Researcher: A tryptophan sits in a helix at this site, with a loop aspartate nearby. The target is an HTH cro/C1-type domain-containing protein from Paenibacillus, and the binder is a nanobody.

Target: MRVTRGRCLLQDWIDSKGWTQAEYAKRSGRPKRIISHFCNNERVMKPEDEYAASLIFDCRMEDLHEWIVVQDDKE

Starting nanobody: QVQLVETGGGLVQPGGSLRLSCAASGFTFRFYDMGWARQVPGKGLEWVSYISPSGRTRYQDSVKGRFTISRDNAKSTVYLQMNSLKPEDTAVYYCATVQKDDSGDIYFDSWGQGTQVTVSS

Co-folded model of the target and the binder:
């Protein structure tokens, strides 16, 4: 089994609150430029960024990305 | 466009149970806090319960222990199980998306058309 991180969902979470990226930057304590880079998949969120987002949105850390699971074919 | 459709209302005797359902469409359901509010005859609109995307729940004190909110993100549906119903629970029940302001106060953003619950006294 192989697992690959897919698309970052941070923008979707921000949108669900009616916030701008600037508003999320203020709440998370990260510069807006960094938030923009996460949302555009130009920078990968570290576990600390994922945890902060999970607290802010009341979601799980794994909910910040899509995940692609490829299973071995043993048939 | 956001659509919320409530079903499951009806007439029930005191002590009875009902399960409300709310089918959601037109938005990405899994990212939203969802909730129930009710319009009690002769009184204003009041919140009943809400549920976060991770499944954490809150209840108004008057329904705590009797009502259970739940969600199924795969079906884009939120539920309200209402047990031990009282005449005071008679109201139009609305499903809604829920937001918090900077003070932590909740408010309801998008609404359904409502479903009538009547508990005969």
């Amino acid at each position: 089994m192989r697992v690959t991180r897919g698309r970052c969902l941070l923008q979707d979470w921000i949108d669900s609150k009616g916030w701008t990226q600037a508003e999320y930057a203020k709440r998370s304590g990260r510069p807006k430029r960094i938030i923009s880079h996460f949302c555009n998949n130009e920078r990968v969120m570290k576990p600390e960024d994922e945890y902060a987002a999970s607290l802010i949105f009341d979601c799980r850390m794994e909910d910040l990305h899509e995940w692609i699971v490829v299973q071995d074919d043993k048939e | 466009q956001v659509q919320l459709v409530e079903t499951g209302g009806g007439l029930v005797q005191p002590g009875g149970s009902l399960r409300l359902s709310c089918a959601a469409s037109g938005f990405t359901f899994r990212f939203y806090d969802m909730g129930w509010a009710r319009q009690v005859p002769g009184k204003g609109l009041e919140w009943v319960s809400y549920i976060s995307p991770s499944g954490r729940t809150r209840y108004q004190d008057s329904v705590k222990g009797r009502f259970t909110i739940s969600r199924d993100n795969a079906k884009s549906t939120v539920y309200l199980q209402m047990n031990s119903l009282k005449p005071e629970d008679t109201a139009v029940y609305y499903c809604a998306t829920v937001q918090k302001d900077d003070s932590g106060d909740i408010y309801f953003d998008s609404w359904g058309q409502g479903t009538q619950v009547t508990v005969s006294s």

Where do they meet?

Modeller: Binder CDR1 lies against target L9, D12, W13 and S16, CDR2 meets the loop around D58, and CDR3 reaches S16, K17 and R27. Numbering is sequential along each chain. All structures and outcomes here are computed, not measured.

Researcher: Does the binder mutant D33→S/R58→Y count as a gain in binding?

Modeller: Yes, a gain is predicted. CDR1 gives up D33's salt bridge to target K17, and binder Q99 stops touching that lysine. In CDR2, Y58 hydrogen-bonds to target D58, where the arginine had no steady contact. Neither edit can be credited alone. Both go into the template, our best design so far.

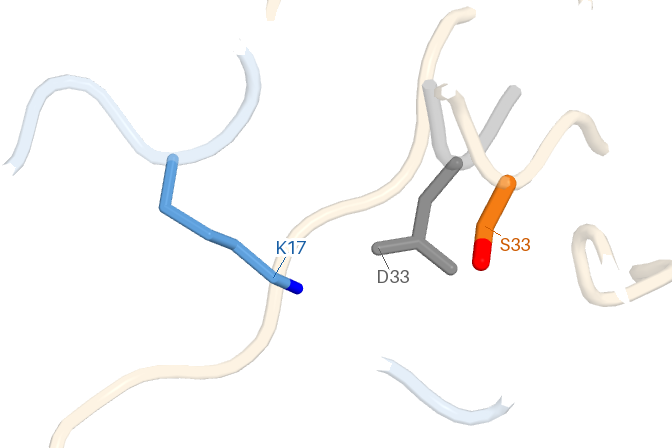
D33→S beside target K17, with the old side chain gray, the new one orange and target residues blue. Throughout, dashed lines are the polar contacts of just the one model drawn; a bond that most other predictions lack is treated as absent in the text.

Researcher: Does S52→N bind more tightly or more loosely than the template?

Modeller: More loosely, by prediction. In CDR2, asparagine adds hydrogen bonds to target D58 and its backbone. But binder S54 loses its own, including the backbone-to-backbone bond, while picking up contact with target R60. That seems a poor trade.

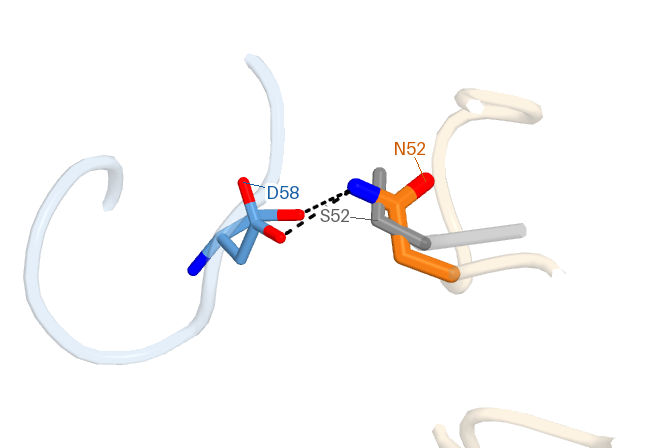
S52→N beside target D58.

Researcher: Would you keep R30→L/F31→W or drop it?

Modeller: Drop it; predicted binding suffers badly, and no reliable pose emerges. In the template, R30 only grazes target L9, W13 and D63, while F31 nestles against L9, D12 and W13 and hydrogen-bonds through its backbone to S16. Tryptophan may be too bulky, but either edit could be responsible.

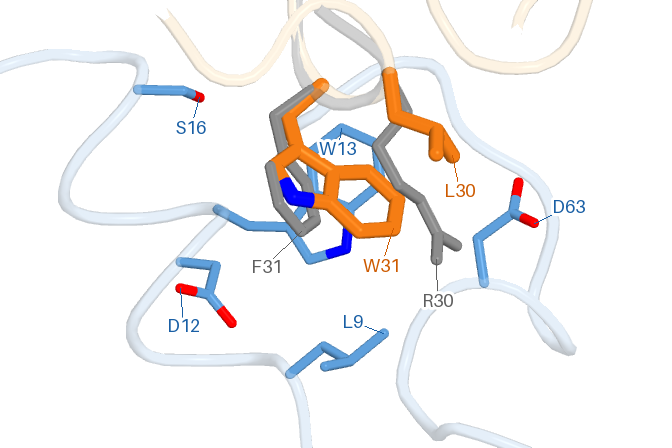
R30→L/F31→W laid onto the template's pose, near target L9, W13 and D63.

Researcher: Is F31→I/Y58→G deleterious?

Modeller: Yes, severely so in the prediction. It removes both the ring against target W13 and the tyrosine that bonds to target D58. The binder's placement becomes uncertain, and this mutant cannot separate the two effects.

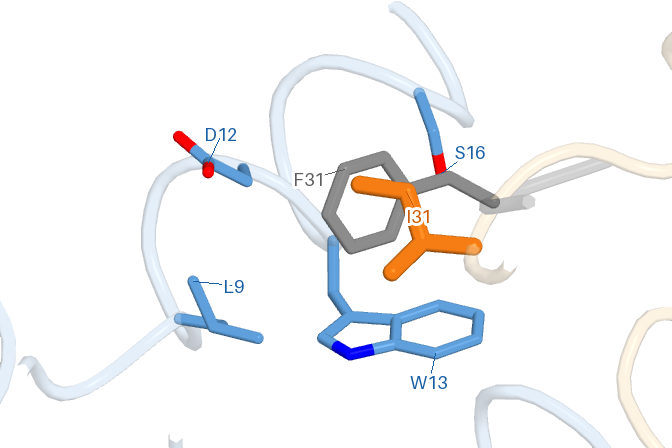
F31→I among target L9, D12, W13 and S16.

Researcher: Is S54→W likely to strengthen binding?

Modeller: No, it is predicted to weaken it. This CDR2 serine hydrogen-bonds to target D58 and rests against C59. Tryptophan yields no dependable pose, perhaps because it crowds loops that meet backbone to backbone.

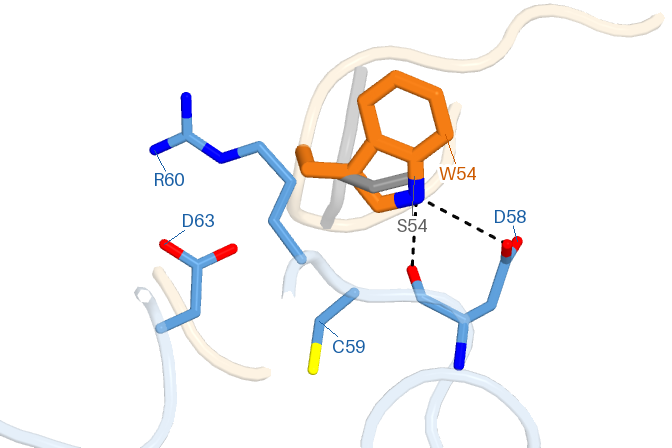
S54→W near target D58, C59, R60 and D63.

Researcher: Could Q99→R boost binding?

Modeller: No, predicted binding falls sharply, with no settled pose. In CDR3, Q99 hydrogen-bonds to the backbone of target S16. Arginine may be too long for that, and its charge may be unwelcome near target K17.

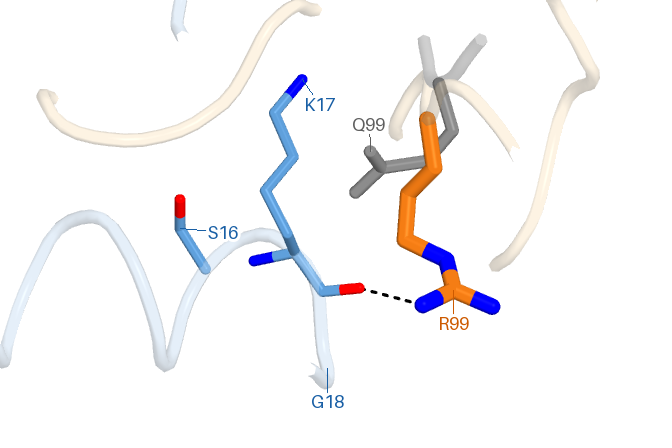
Q99→R near target S16, K17 and G18.

Researcher: Is F31→I alone a gain-of-binding mutant?

Modeller: No, a large loss is predicted. Even with binder Y58 retained, the pose is unresolved. Isoleucine is hydrophobic but branched, and probably cannot match a flat ring against target L9 and W13.

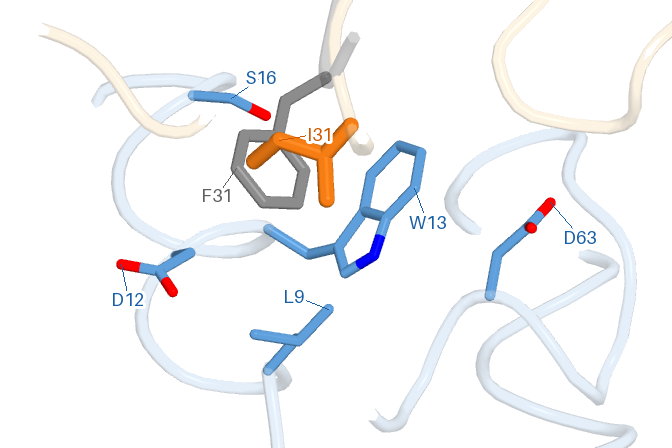
F31→I near target L9, D12, W13, S16 and D63.

Researcher: Is F31→G tighter or looser than the template?

Modeller: Much looser, as modelled, and without a clear pose. Glycine retains a backbone that could bond to target S16, so the phenyl ring's packing appears essential.

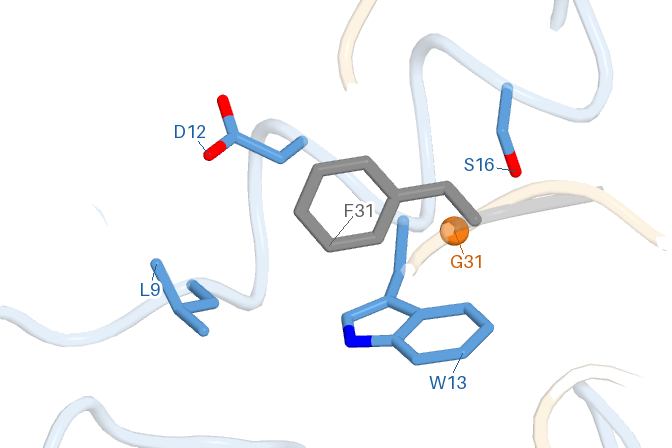
F31→G among target L9, D12, W13 and S16.

Researcher: Keep or drop P53→Y?

Modeller: Drop it; expected binding is far worse. This CDR2 proline sits against target W13 and may also hold its own loop in shape. Tyrosine is larger and frees the backbone, and no convincing pose results.

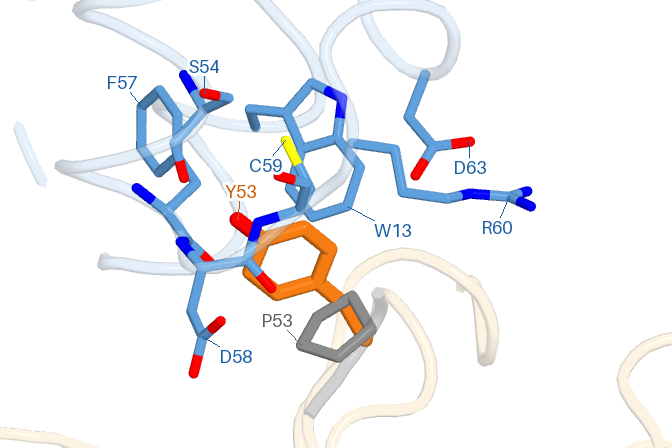
P53→Y laid onto the template's pose, near target W13, F57 and D58.

Researcher: Does P53→K/S54→P harm binding?

Modeller: Yes, the predicted harm is large, and the placement unreliable. The edits replace the ring against target W13 with a flexible charge, and strip position 54 of its hydroxyl and backbone NH, both potential donors to target D58. Either might be enough.

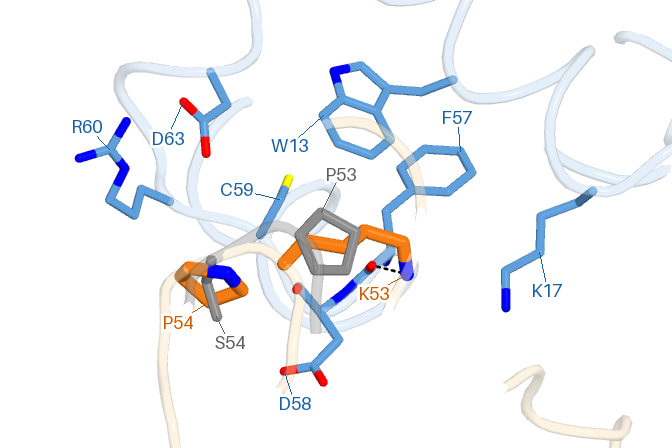
P53→K/S54→P near target W13, D58 and C59.

Researcher: Should S54→K strengthen binding?

Modeller: No, it is expected to weaken it greatly, leaving no trustworthy pose. Lysine might seem suited to target D58, but target R60 is also close. A long, charged chain probably cannot replace serine's short-range hydrogen bonds.

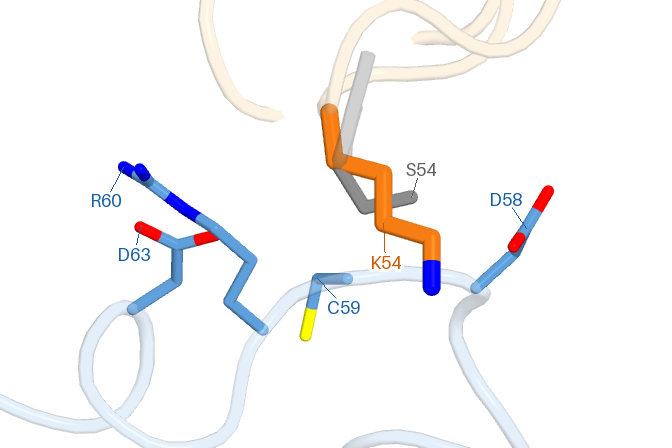
S54→K near target D58, C59, R60 and D63.

Researcher: Might S54→M give a boost?

Modeller: No, modelled binding declines. Methionine lies against target C59, R60 and D63, and binder Q99 regains contact with target K17, but position 54's hydrogen bonds to D58 disappear. Extra packing apparently does not repay that loss.

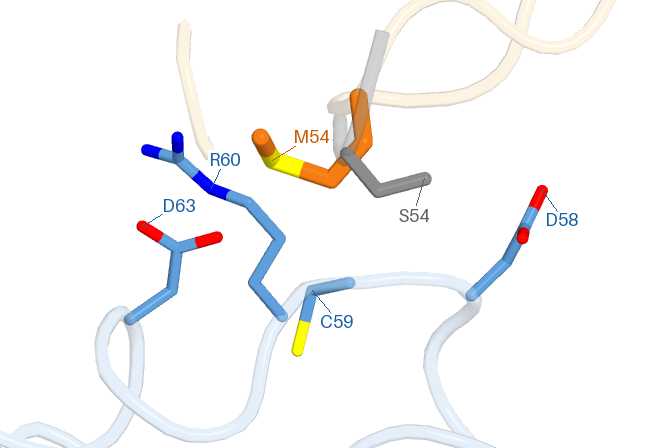
S54→M near target D58, C59, R60 and D63.

Researcher: Does S52→D gain binding?

Modeller: Yes, it is predicted to, although it puts a negative charge beside target D58. Binder K100 now forms a salt bridge with that residue, and P53 packs against it. Binder Y58 loses its hydrogen bond, and S54 retains only the backbone-to-backbone one, which the asparagine mutant lost. That surviving bond and the new bridge may outweigh the repulsion. D52 joins the template.

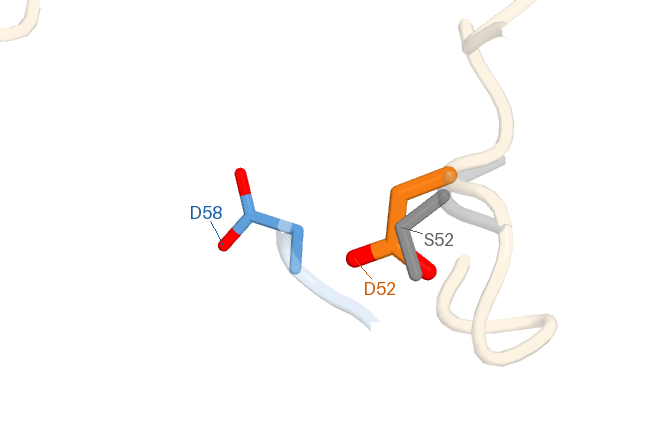
S52→D beside target D58.

Researcher: Does F29→L tighten or loosen binding?

Modeller: It tightens it in the prediction, and is carried forward. Neither side chain steadily touches the target from this CDR1 position, so the contacts do not explain the gain.

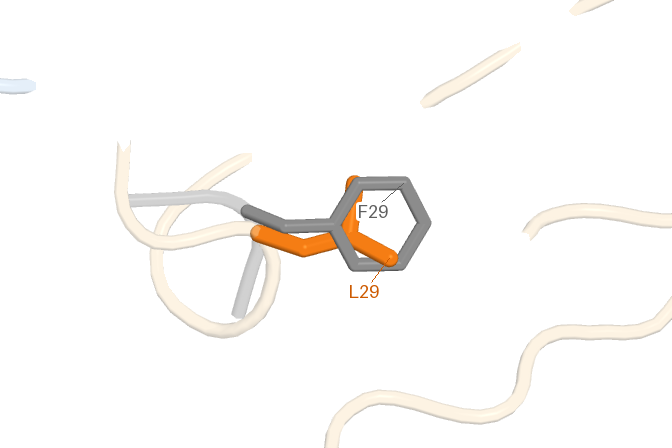
F29→L, with no target residue close enough to draw.

Researcher: Would you keep R30→Y/P53→R?

Modeller: No; computed binding drops steeply, and the pose becomes doubtful. In this template, R30 forms a salt bridge with target D63, and P53 fits against W13, D58 and C59. Tyrosine lacks the charge and arginine the compact shape, but their effects cannot be separated.

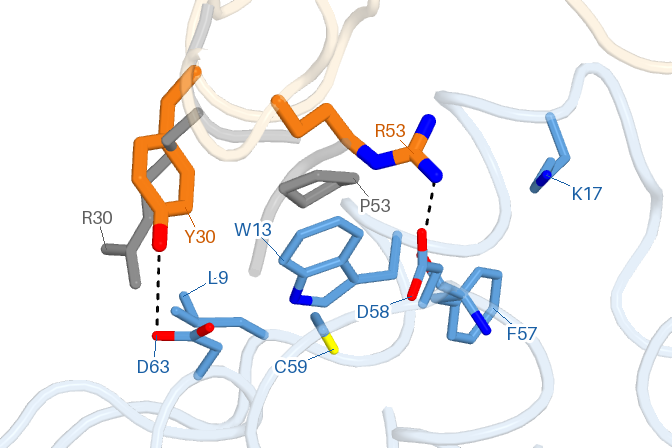
R30→Y/P53→R near target W13, D58, C59 and D63.

Researcher: Is R56→T/K100→L deleterious?

Modeller: Yes, strongly, according to the prediction. R56 in CDR2 and K100 in CDR3 each form a salt bridge with target D58. Neither replacement makes steady contact, and binder P53 slips off target C59. The lost charges may also leave binder D52 facing that aspartate uncompensated, though neither edit is isolated.

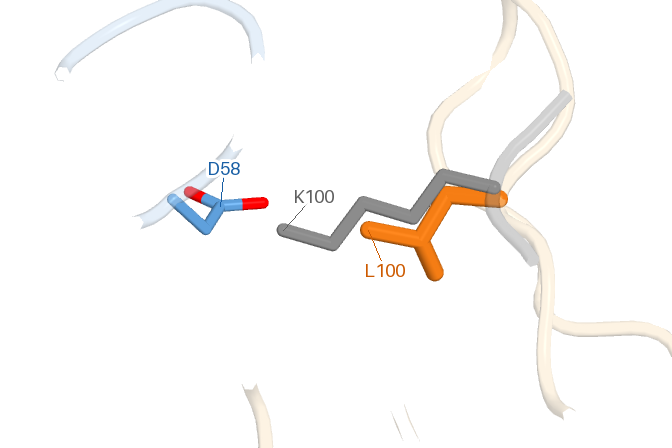
K100→L beside target D58.

Researcher: Which design is best overall?

Modeller: The one carrying F29→L/D33→S/S52→D/R58→Y. It is predicted to bind far better than the start, with a confidently modelled interface.

Final nanobody: QVQLVETGGGLVQPGGSLRLSCAASGFTLRFYSMGWARQVPGKGLEWVSYIDPSGRTYYQDSVKGRFTISRDNAKSTVYLQMNSLKPEDTAVYYCATVQKDDSGDIYFDSWGQGTQVTVSS

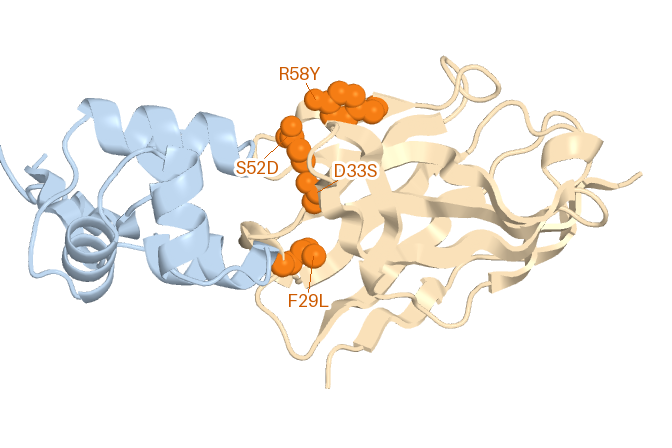
The final complex, with the target pale blue, the binder pale orange and side chains that differ from the start as orange spheres.

Researcher: What does this target want from a binder?

Modeller: The predictions favor phenylalanine at binder position 31 and proline at 53, both against target W13. Around target D58, they favor a small serine at 54 with its backbone bond intact, and aspartate at 52 accompanied by positive R56 and K100. Glutamine suits 99, bonding to the backbone of target S16, and leucine suits 29, away from the interface. Salt bridges from binder R30 to target D63 and binder D102 to target R27 complete the site, though their individual worth is untested.

The predictions argue against losing the ring at 31, putting long or bulky side chains at 53 or 54, placing arginine at 99, or removing both positive charges around target D58.